Biochemist: The target is the arginine repressor from Enterococcus.

Its sequence: MRKAQRHQVIKDLIHQESIHTQEELLGRLKELGVDATQATISRDIRDLKIVKTPDLNGENRFVLFQEMTVPSEEKQAASLNQLIQEHVTKVDTAQFLTILHTLPNNAQLLAAALDEYTLEQKVATLAGFDTIVIITKSVEDAEELAEFFLSRL

The starting minibinder: SVEADLEEFLRRVRRYGAAFAEVAAELAENSEGPEDAAEIVAFYGPLFLEYLGFLLRSFLRRVRAQ

Modelled complex:
């Protein structure tokens, strides 16, 4: 496999999964058919500027350094619109619930990304396979939030 | 508040400092020898300092807005 292809697989993995160690990363790469040594992966990690960030459980996971230094305002404005356009297929409401339908297997990823944003109407979010349920405080809040998502499709 | 912002800044410095040290130590353990290990440390040291600068600017921006 070419270096550029291996680099893309690494970036996709650490973005989609919580990978905590170099040994874990190598194991996942082998499962995907990428044969590499620890020395090769060590150089790849440096080439890609991969660092670790603490999560809520106190565990450190691999991330790209460039994602840690994007200002919150800029990240929120540009990233949220892109997330909605790329992943949301339909928006519904049911009383005080806002329902986002997603591409297959995208609900958990999108819900996690949405948690990085301040949505004042949101009380809680539940994600399934292709559906996100956002619990809001009122029918009006659910409708307002639904319009927010709809306007950005 | 300034006090809450300072506590959060210090918490992030401690947590992220440990995280940067962990990745550097892990890669150095799997290195191709002392010279490679030294290059790894030389790579992550400045990278952490760059991140510290980002955290400090973020903190100062929040303080100035109050």
């Amino acid at each position: 496999m070419r270096k550029a292809q291996r680099h893309q697989v690494i970036k996709d993995l650490i973005h989609q999964e919580s990978i905590h160690t170099q040994e874990e990363l190598l194991g996942r790469l082998k499962e995907l058919g990428v044969d590499a040594t620890q020395a090769t992966i060590s150089r790849d990690i440096r080439d890609l500027k991969i660092v670790k960030t603490p999560d809520l459980n106190g565990e450190n996971r691999f991330v790209l350094f460039q994602e840690m230094t994007v200002p919150s305002e800029e990240k929120q404005a540009a990233s949220l619109n892109q997330l909605i356009q790329e992943h949301v297929t339909k928006v519904d409401t049911a009383q005080f619930l806002t329902i986002l339908h997603t591409l297959p297997n995208n609900a958990q990823l999108l819900a996690a990304a949405l948690d990085e944003y301040t949505l004042e109407q949101k009380v809680a979010t539940l994600a399934g396979f292709d559906t996100i349920v956002i619990i809001t405080k009122s029918v009006e809040d659910a409708e307002e939030l639904a319009e927010f998502f709809l306007s950005r499709l | 508040s300034v006090e809450a912002d300072l506590e959060e800044f210090l918490r992030r410095v401690r947590r992220y400092g440990a995280a940067f040290a962990e990745v550097a130590a892990e890669l150095a353990e799997n290195s191709e020898g002392p010279e490679d290990a030294a290059e790894i440390v030389a790579f992550y040291g400045p990278l952490f300092l760059e991140y510290l600068g980002f955290l400090l600017r973020s903190f100062l921006r929040r303080v100035r807005a109050q």

Where does the binder sit?

Structural biologist: Its two helices lie across the target's strands and neighbouring helices and loops. Every structure and outcome here is computed rather than measured.

Biochemist: What's the verdict on the binder mutations Phe20→Met/Glu32→Ile?

Structural biologist: Unfavourable, with far weaker predicted binding. In helix 1, Phe20 rests against target Val51, Phe65 and Met68; methionine keeps only Val51. In the loop, isoleucine forfeits Glu32's salt bridge to target Arg43. Either loss could matter.

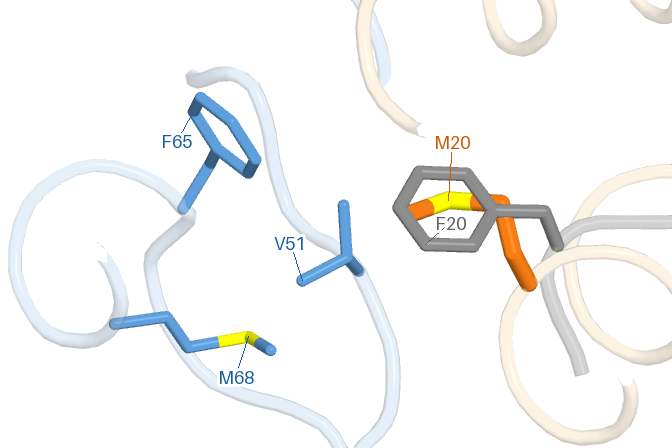
Phe20→Met beside target Val51, Phe65 and Met68, with the old side chain gray, the new orange and target residues blue. Only one of the repeated predictions is pictured each time, with dashes for its possible hydrogen bonds; the text follows the consensus of the predictions, so the two can differ.

Biochemist: Is Leu27→Arg/Asp36→Lys likely to make the binder stickier?

Structural biologist: No, it's predicted to be much less sticky, with no reliable placement. Leu27 touches target Ser42 and Ile45, while Asp36 pairs with target Arg46. Two new positive charges near that arginine plausibly repel it.

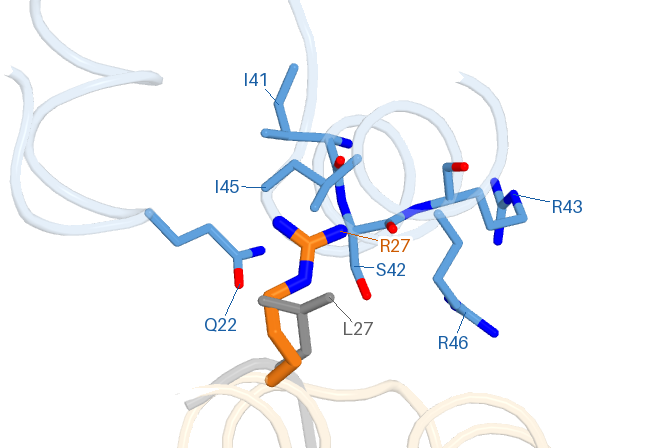
Leu27→Arg, overlaid on the earlier pose, near target Ser42, Ile45 and Arg46.

Biochemist: Relative to the incumbent, still our starting design, would Phe43→Glu/Glu50→Trp raise or lower binding?

Structural biologist: Neither, as modelled. In helix 2, Glu43 trades the ring's packing against target Arg46 and Lys49 for a salt bridge to Arg46. Trp50 keeps target Phe65 and adds Thr69. Gains and losses may cancel.

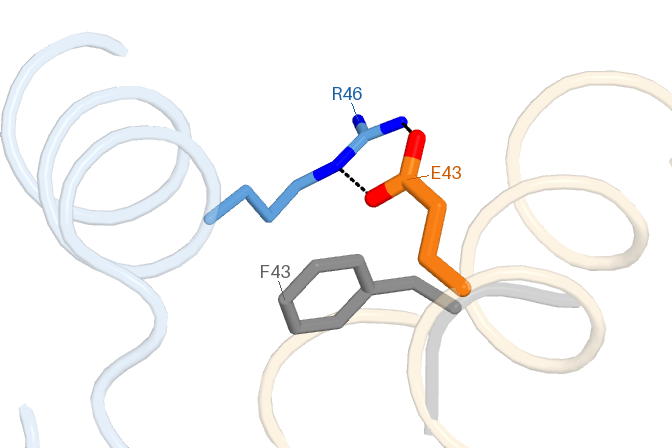
Phe43→Glu beside target Arg46.

Biochemist: Does the Asn30→Leu/Tyr44→Phe variant enhance binding?

Structural biologist: No, predicted binding drops sharply, and the pose is uncertain. Asn30 hydrogen-bonds to target Gln22, and Tyr44 to the backbone of target Ile50. Both replacements remove the polar groups involved, so their effects can't be separated.

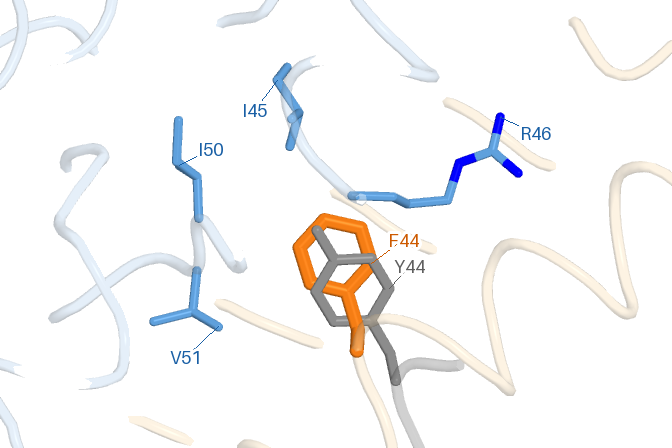
Tyr44→Phe, overlaid on the earlier pose, near target Ile50 and Val51.

Biochemist: If we introduce Glu26→Lys, should we expect improvement?

Structural biologist: No, expect a steep decline, without a trustworthy pose. Glu26 nestles against target Thr21 and Gln22, hydrogen-bonds to the latter's backbone and pairs with target Lys52. Lysine can't accept that hydrogen bond and probably repels Lys52.

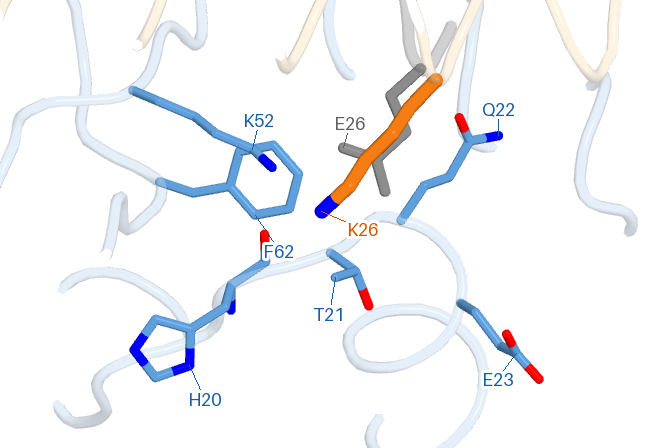
Glu26→Lys, overlaid on the earlier pose, near target Thr21, Gln22 and Lys52.

Biochemist: Does Ala19→Gly/Tyr51→Phe improve recognition of the target?

Structural biologist: No, predicted recognition is about the same. Glycine only grazes target Lys52, where alanine packs, but Phe51 retains target Phe65 and Met68. The ring seems sufficient here without its hydroxyl.

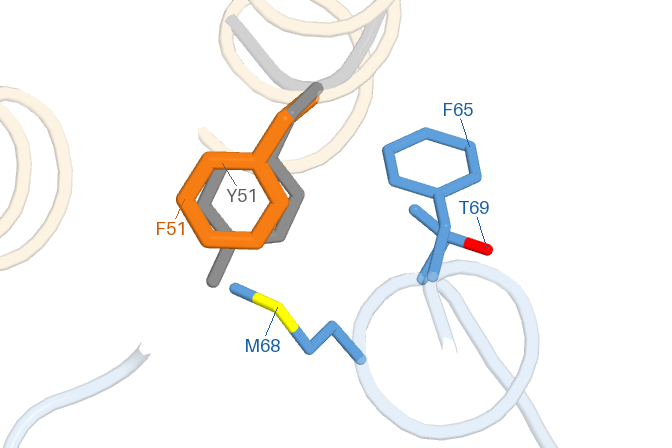
Tyr51→Phe beside target Phe65, Met68 and Thr69.

Biochemist: What's the verdict on Leu27→Gln?

Structural biologist: Neutral, by prediction. Glutamine keeps target Ser42 and exchanges packing against Ile45 for a hydrogen bond to target Arg46, while binder Ile40 loses touch with that arginine. It looks like an even trade.

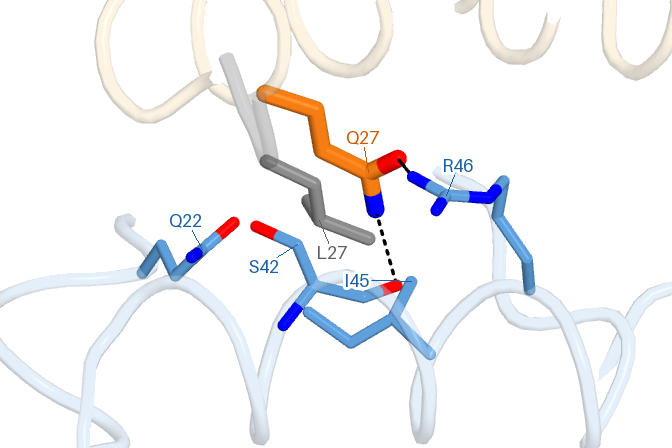
Leu27→Gln beside target Ser42, Ile45 and Arg46.

Biochemist: Is Arg12→Asp likely to make the binder stickier?

Structural biologist: Yes, it's predicted to be stickier, and it replaces the start as incumbent. Neither side chain at this helix 1 position steadily touches the target, and binder Ala19's new contact with target Asn60 explains little. Extra negative charge may suit this site's lysines and arginines from a distance.

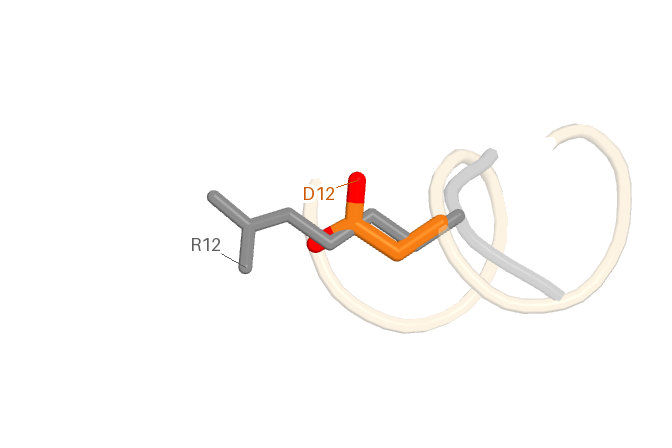
Arg12→Asp, with no target residue close enough to draw.

Biochemist: Relative to that incumbent, would Val23→Asp raise or lower binding?

Structural biologist: Lower it greatly, the prediction says. Valine lies against target Lys52. Aspartate keeps that contact, hydrogen-bonds to its backbone and touches target Val51, but binder Ala19 and Glu22 lose their packing against Lys52. Stripping water from a carboxylate probably costs more than the bond repays.

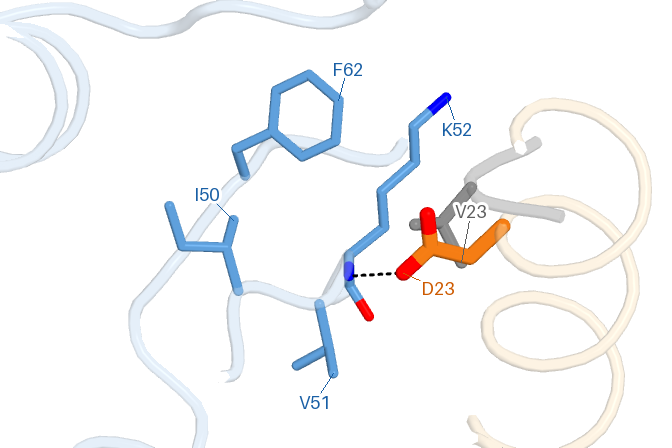
Val23→Asp beside target Val51 and Lys52.

Biochemist: Does the Glu26→Tyr/Phe43→Trp variant enhance binding?

Structural biologist: No, it severely reduces predicted binding, and no dependable arrangement emerges. Tyrosine removes the charge that pairs with target Lys52, while tryptophan adds bulk where Phe43 meets target Arg46 and Lys49. Glu26→Lys makes me suspect the lost carboxylate, but tryptophan may contribute.

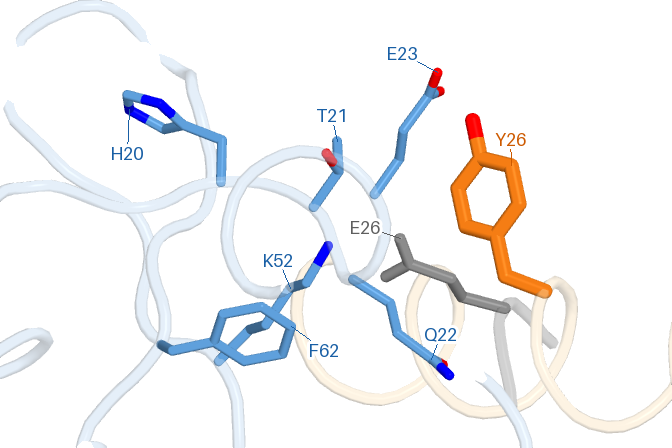
Glu26→Tyr, overlaid on the earlier pose, near target Thr21, Gln22 and Lys52.

Biochemist: If we introduce Glu22→Asp/Pro46→Glu, should we expect improvement?

Structural biologist: Yes, improvement is expected, and both carry forward. The shorter Asp22 preserves the salt bridge to target Lys52 and hydrogen bond to Asn60. Binder position 46 has no steady partner before or after, but replacing proline may stabilise helix 2, and glutamate adds negative charge. Either mutation could be responsible.

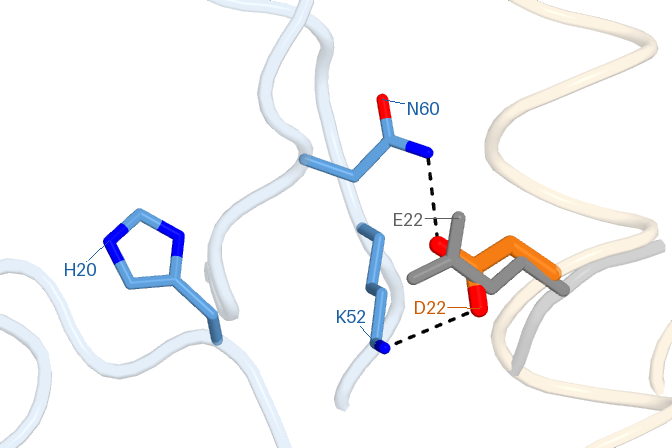
Glu22→Asp beside target His20, Lys52 and Asn60.

Biochemist: Does Phe20→Asn/Leu47→His improve recognition?

Structural biologist: No, predicted recognition worsens drastically, leaving the placement unresolved. Phe20 and Leu47 converge on target Phe65 from different helices, with Phe20 also covering target Val51 and Met68. Polar replacements presumably suit that oily patch poorly.

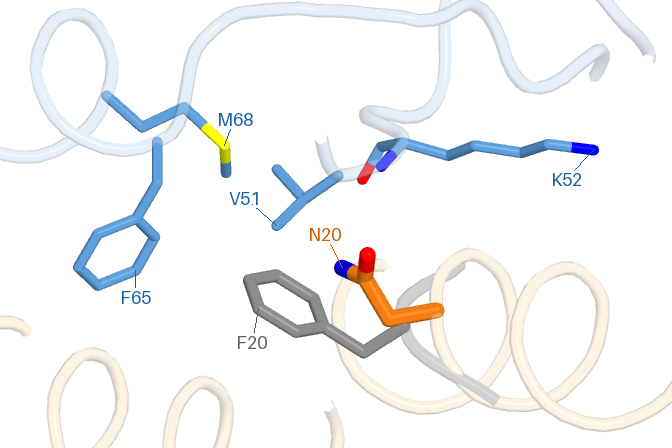
Phe20→Asn, overlaid on the earlier pose, near target Val51, Phe65 and Met68.

Biochemist: What's the verdict on Tyr16→Leu/Phe54→Asn?

Structural biologist: Unfavourable, with much weaker computed binding. Tyr16 lies against target Thr53, Pro54 and Met68, whereas leucine meets Phe65. Asn54 loses the phenylalanine's contact with target Thr69, and the binder shifts. One or both rings may hold it in register.

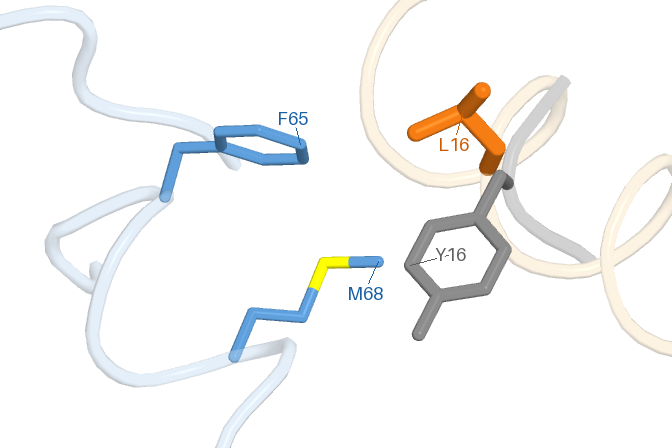
Tyr16→Leu beside target Phe65 and Met68, with the old binder overlaid on the new pose.

Biochemist: Is Leu27→Gln/Phe54→Arg likely to make the binder stickier?

Structural biologist: Yes, stickier as modelled, so both join the incumbent. Gln27 keeps target Ile45, touches Ser42 and hydrogen-bonds to Gln22 and Arg46. Arg54 leans on target Phe65 instead of Thr69, whose backbone now bonds to binder Tyr51. Glutamine alone is neutral in the starting design, so the gain may need arginine or the intervening mutations.

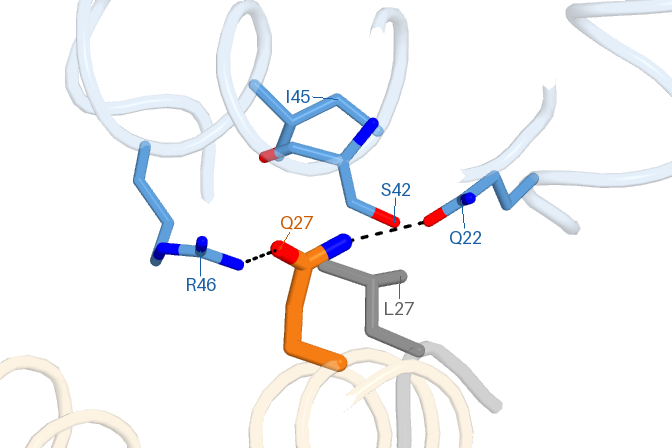
Leu27→Gln beside target Gln22, Ser42, Ile45 and Arg46.

Biochemist: Against this incumbent, would Glu26→Ser/Tyr44→Arg raise or lower binding?

Structural biologist: Lower it, by prediction. Serine gives up Glu26's hold on target Thr21, Gln22 and Lys52. Arg44 hydrogen-bonds to the target backbone at Ile45 as well as Ile50, but lacks tyrosine's packing against Arg46 and Val51. The added bonding apparently can't compensate.

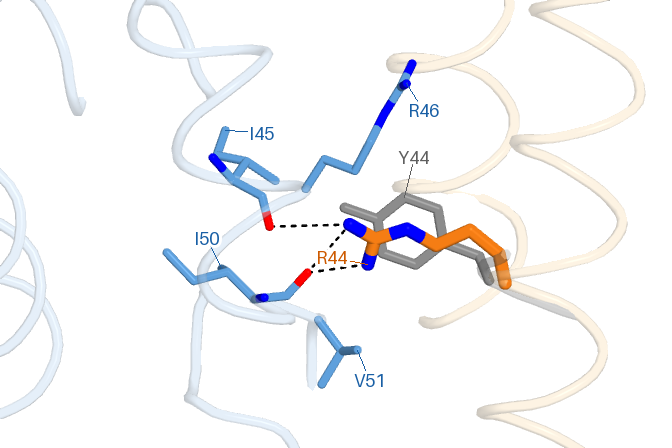
Tyr44→Arg beside target Ile45, Arg46, Ile50 and Val51.

Biochemist: Does the Gly17→Phe/Gln27→Leu variant enhance binding?

Structural biologist: No, predicted binding is essentially unaltered. Binder position 17 makes no lasting target contact either way. Leucine loses glutamine's hydrogen bonds but still meets target Ser42 and Ile45. Binder Asn30 and Asp36 take over target Gln22 and Arg46, perhaps compensating.

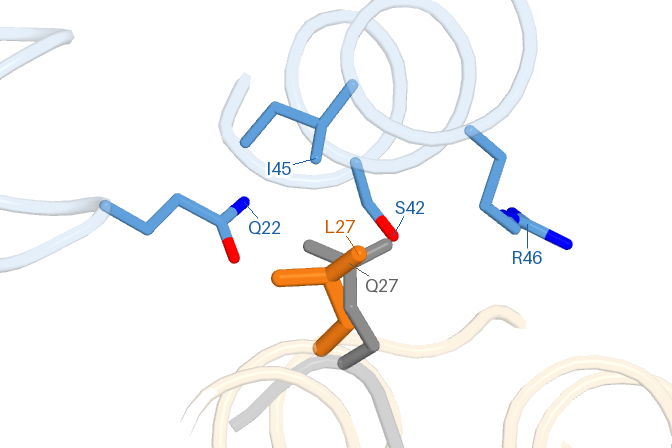
Gln27→Leu beside target Gln22, Ser42, Ile45 and Arg46.

Biochemist: If we introduce Arg54→Met/Ser58→Thr, should we expect improvement?

Structural biologist: No, expect no meaningful change. Late in helix 2, Arg54 touches target Phe65 and Ser58 hydrogen-bonds to target Ser72. Both replacements settle against target Val70 instead, seemingly an equivalent arrangement.

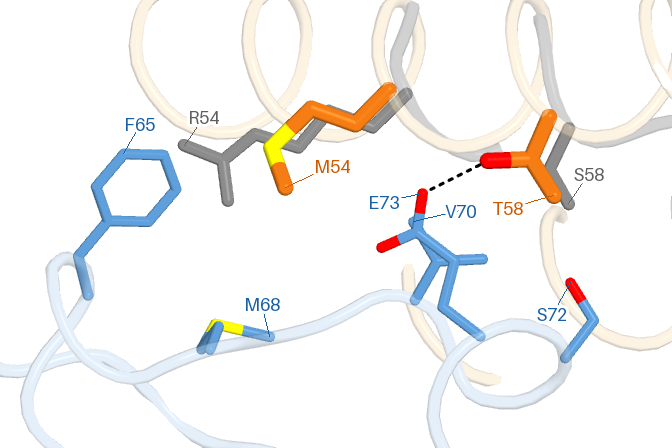
Arg54→Met/Ser58→Thr beside target Phe65, Val70 and Ser72.

Biochemist: Does Asn30→Gln/Arg62→Pro improve recognition?

Structural biologist: No, modelled recognition is practically unaffected. Gln30 rests against target Ser42, which asparagine only brushes. Proline loses Arg62's hydrogen bond to target Ser72, and binder Arg61's salt bridge to target Glu73 goes too. These contacts near the binder's end appear dispensable.

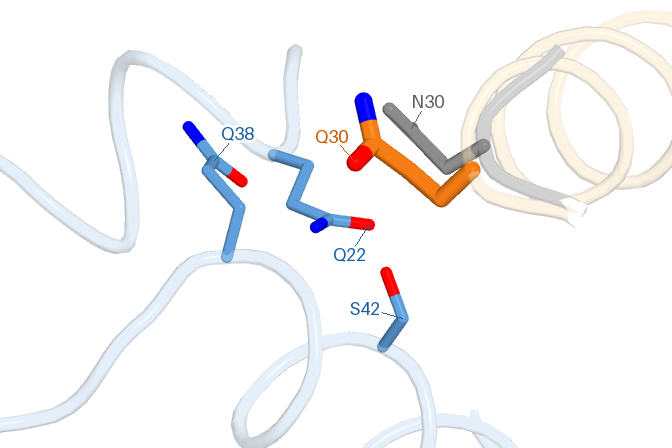
Asn30→Gln beside target Gln22, Gln38 and Ser42.

Biochemist: What's the verdict on Leu55→Lys?

Structural biologist: Unfavourable, with far weaker predicted binding. Leu55, in helix 2, sits against target Val70, while lysine finds no steady partner. Binder Tyr16, Tyr51 and Ser58 also lose target Pro71, Thr69 and Ser72, respectively. Leucine's hydrophobic contact may pin down that whole stretch.

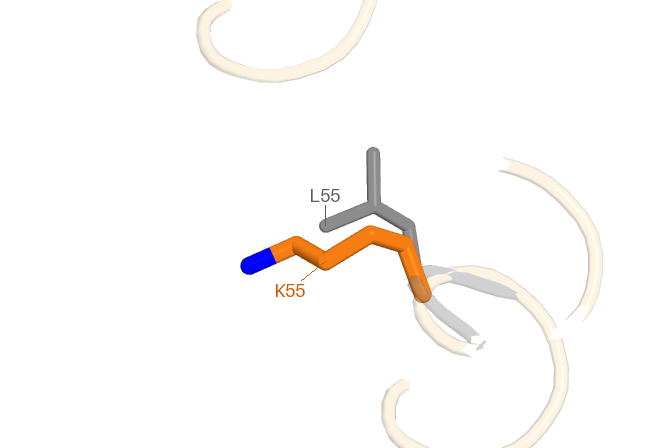
Leu55→Lys, with no target residue close enough to draw.

Biochemist: Which design ranks best overall?

Structural biologist: The incumbent carrying Arg12→Asp/Glu22→Asp/Leu27→Gln/Pro46→Glu/Phe54→Arg. Its predicted binding is far better than the start's, and its interface is confidently modelled.

Its sequence: SVEADLEEFLRDVRRYGAAFADVAAEQAENSEGPEDAAEIVAFYGELFLEYLGRLLRSFLRRVRAQ

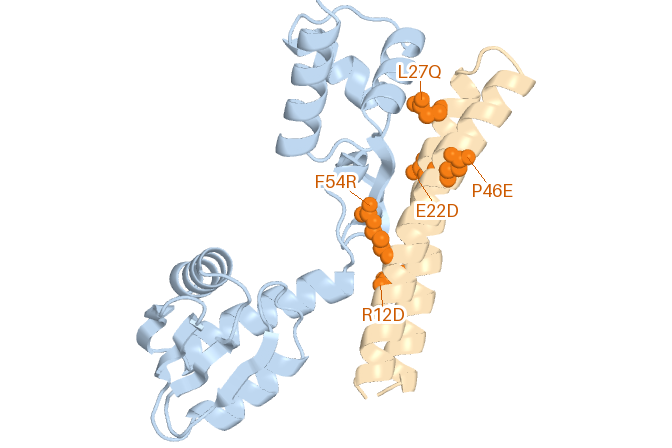
The final complex, with the target pale blue, the binder pale orange and side chains that differ from the start as orange spheres.

Biochemist: So what does this target want from a binder?

Structural biologist: The predictions favour acids around target Lys52: glutamate at binder position 26 and an acid at 22, with nonpolar valine at 23. They favour hydrophobic cover for target Val51, Pro54, Phe65, Met68 and Val70, supplied by binder Tyr16, Phe20, Leu47, Leu55 and a ring at 51, though only Leu55 is tested alone. Binder Tyr44 usefully combines packing with a hydrogen bond to the target backbone.

Away from direct contact, they favour aspartate over arginine at binder position 12, and possibly glutamate over proline at 46. There's latitude for leucine or glutamine at 27, and arginine or methionine at 54. They argue against replacing Glu26, putting aspartate at 23 or lysine at 55, thinning the hydrophobic cover, or aiming positive charges at target Arg46.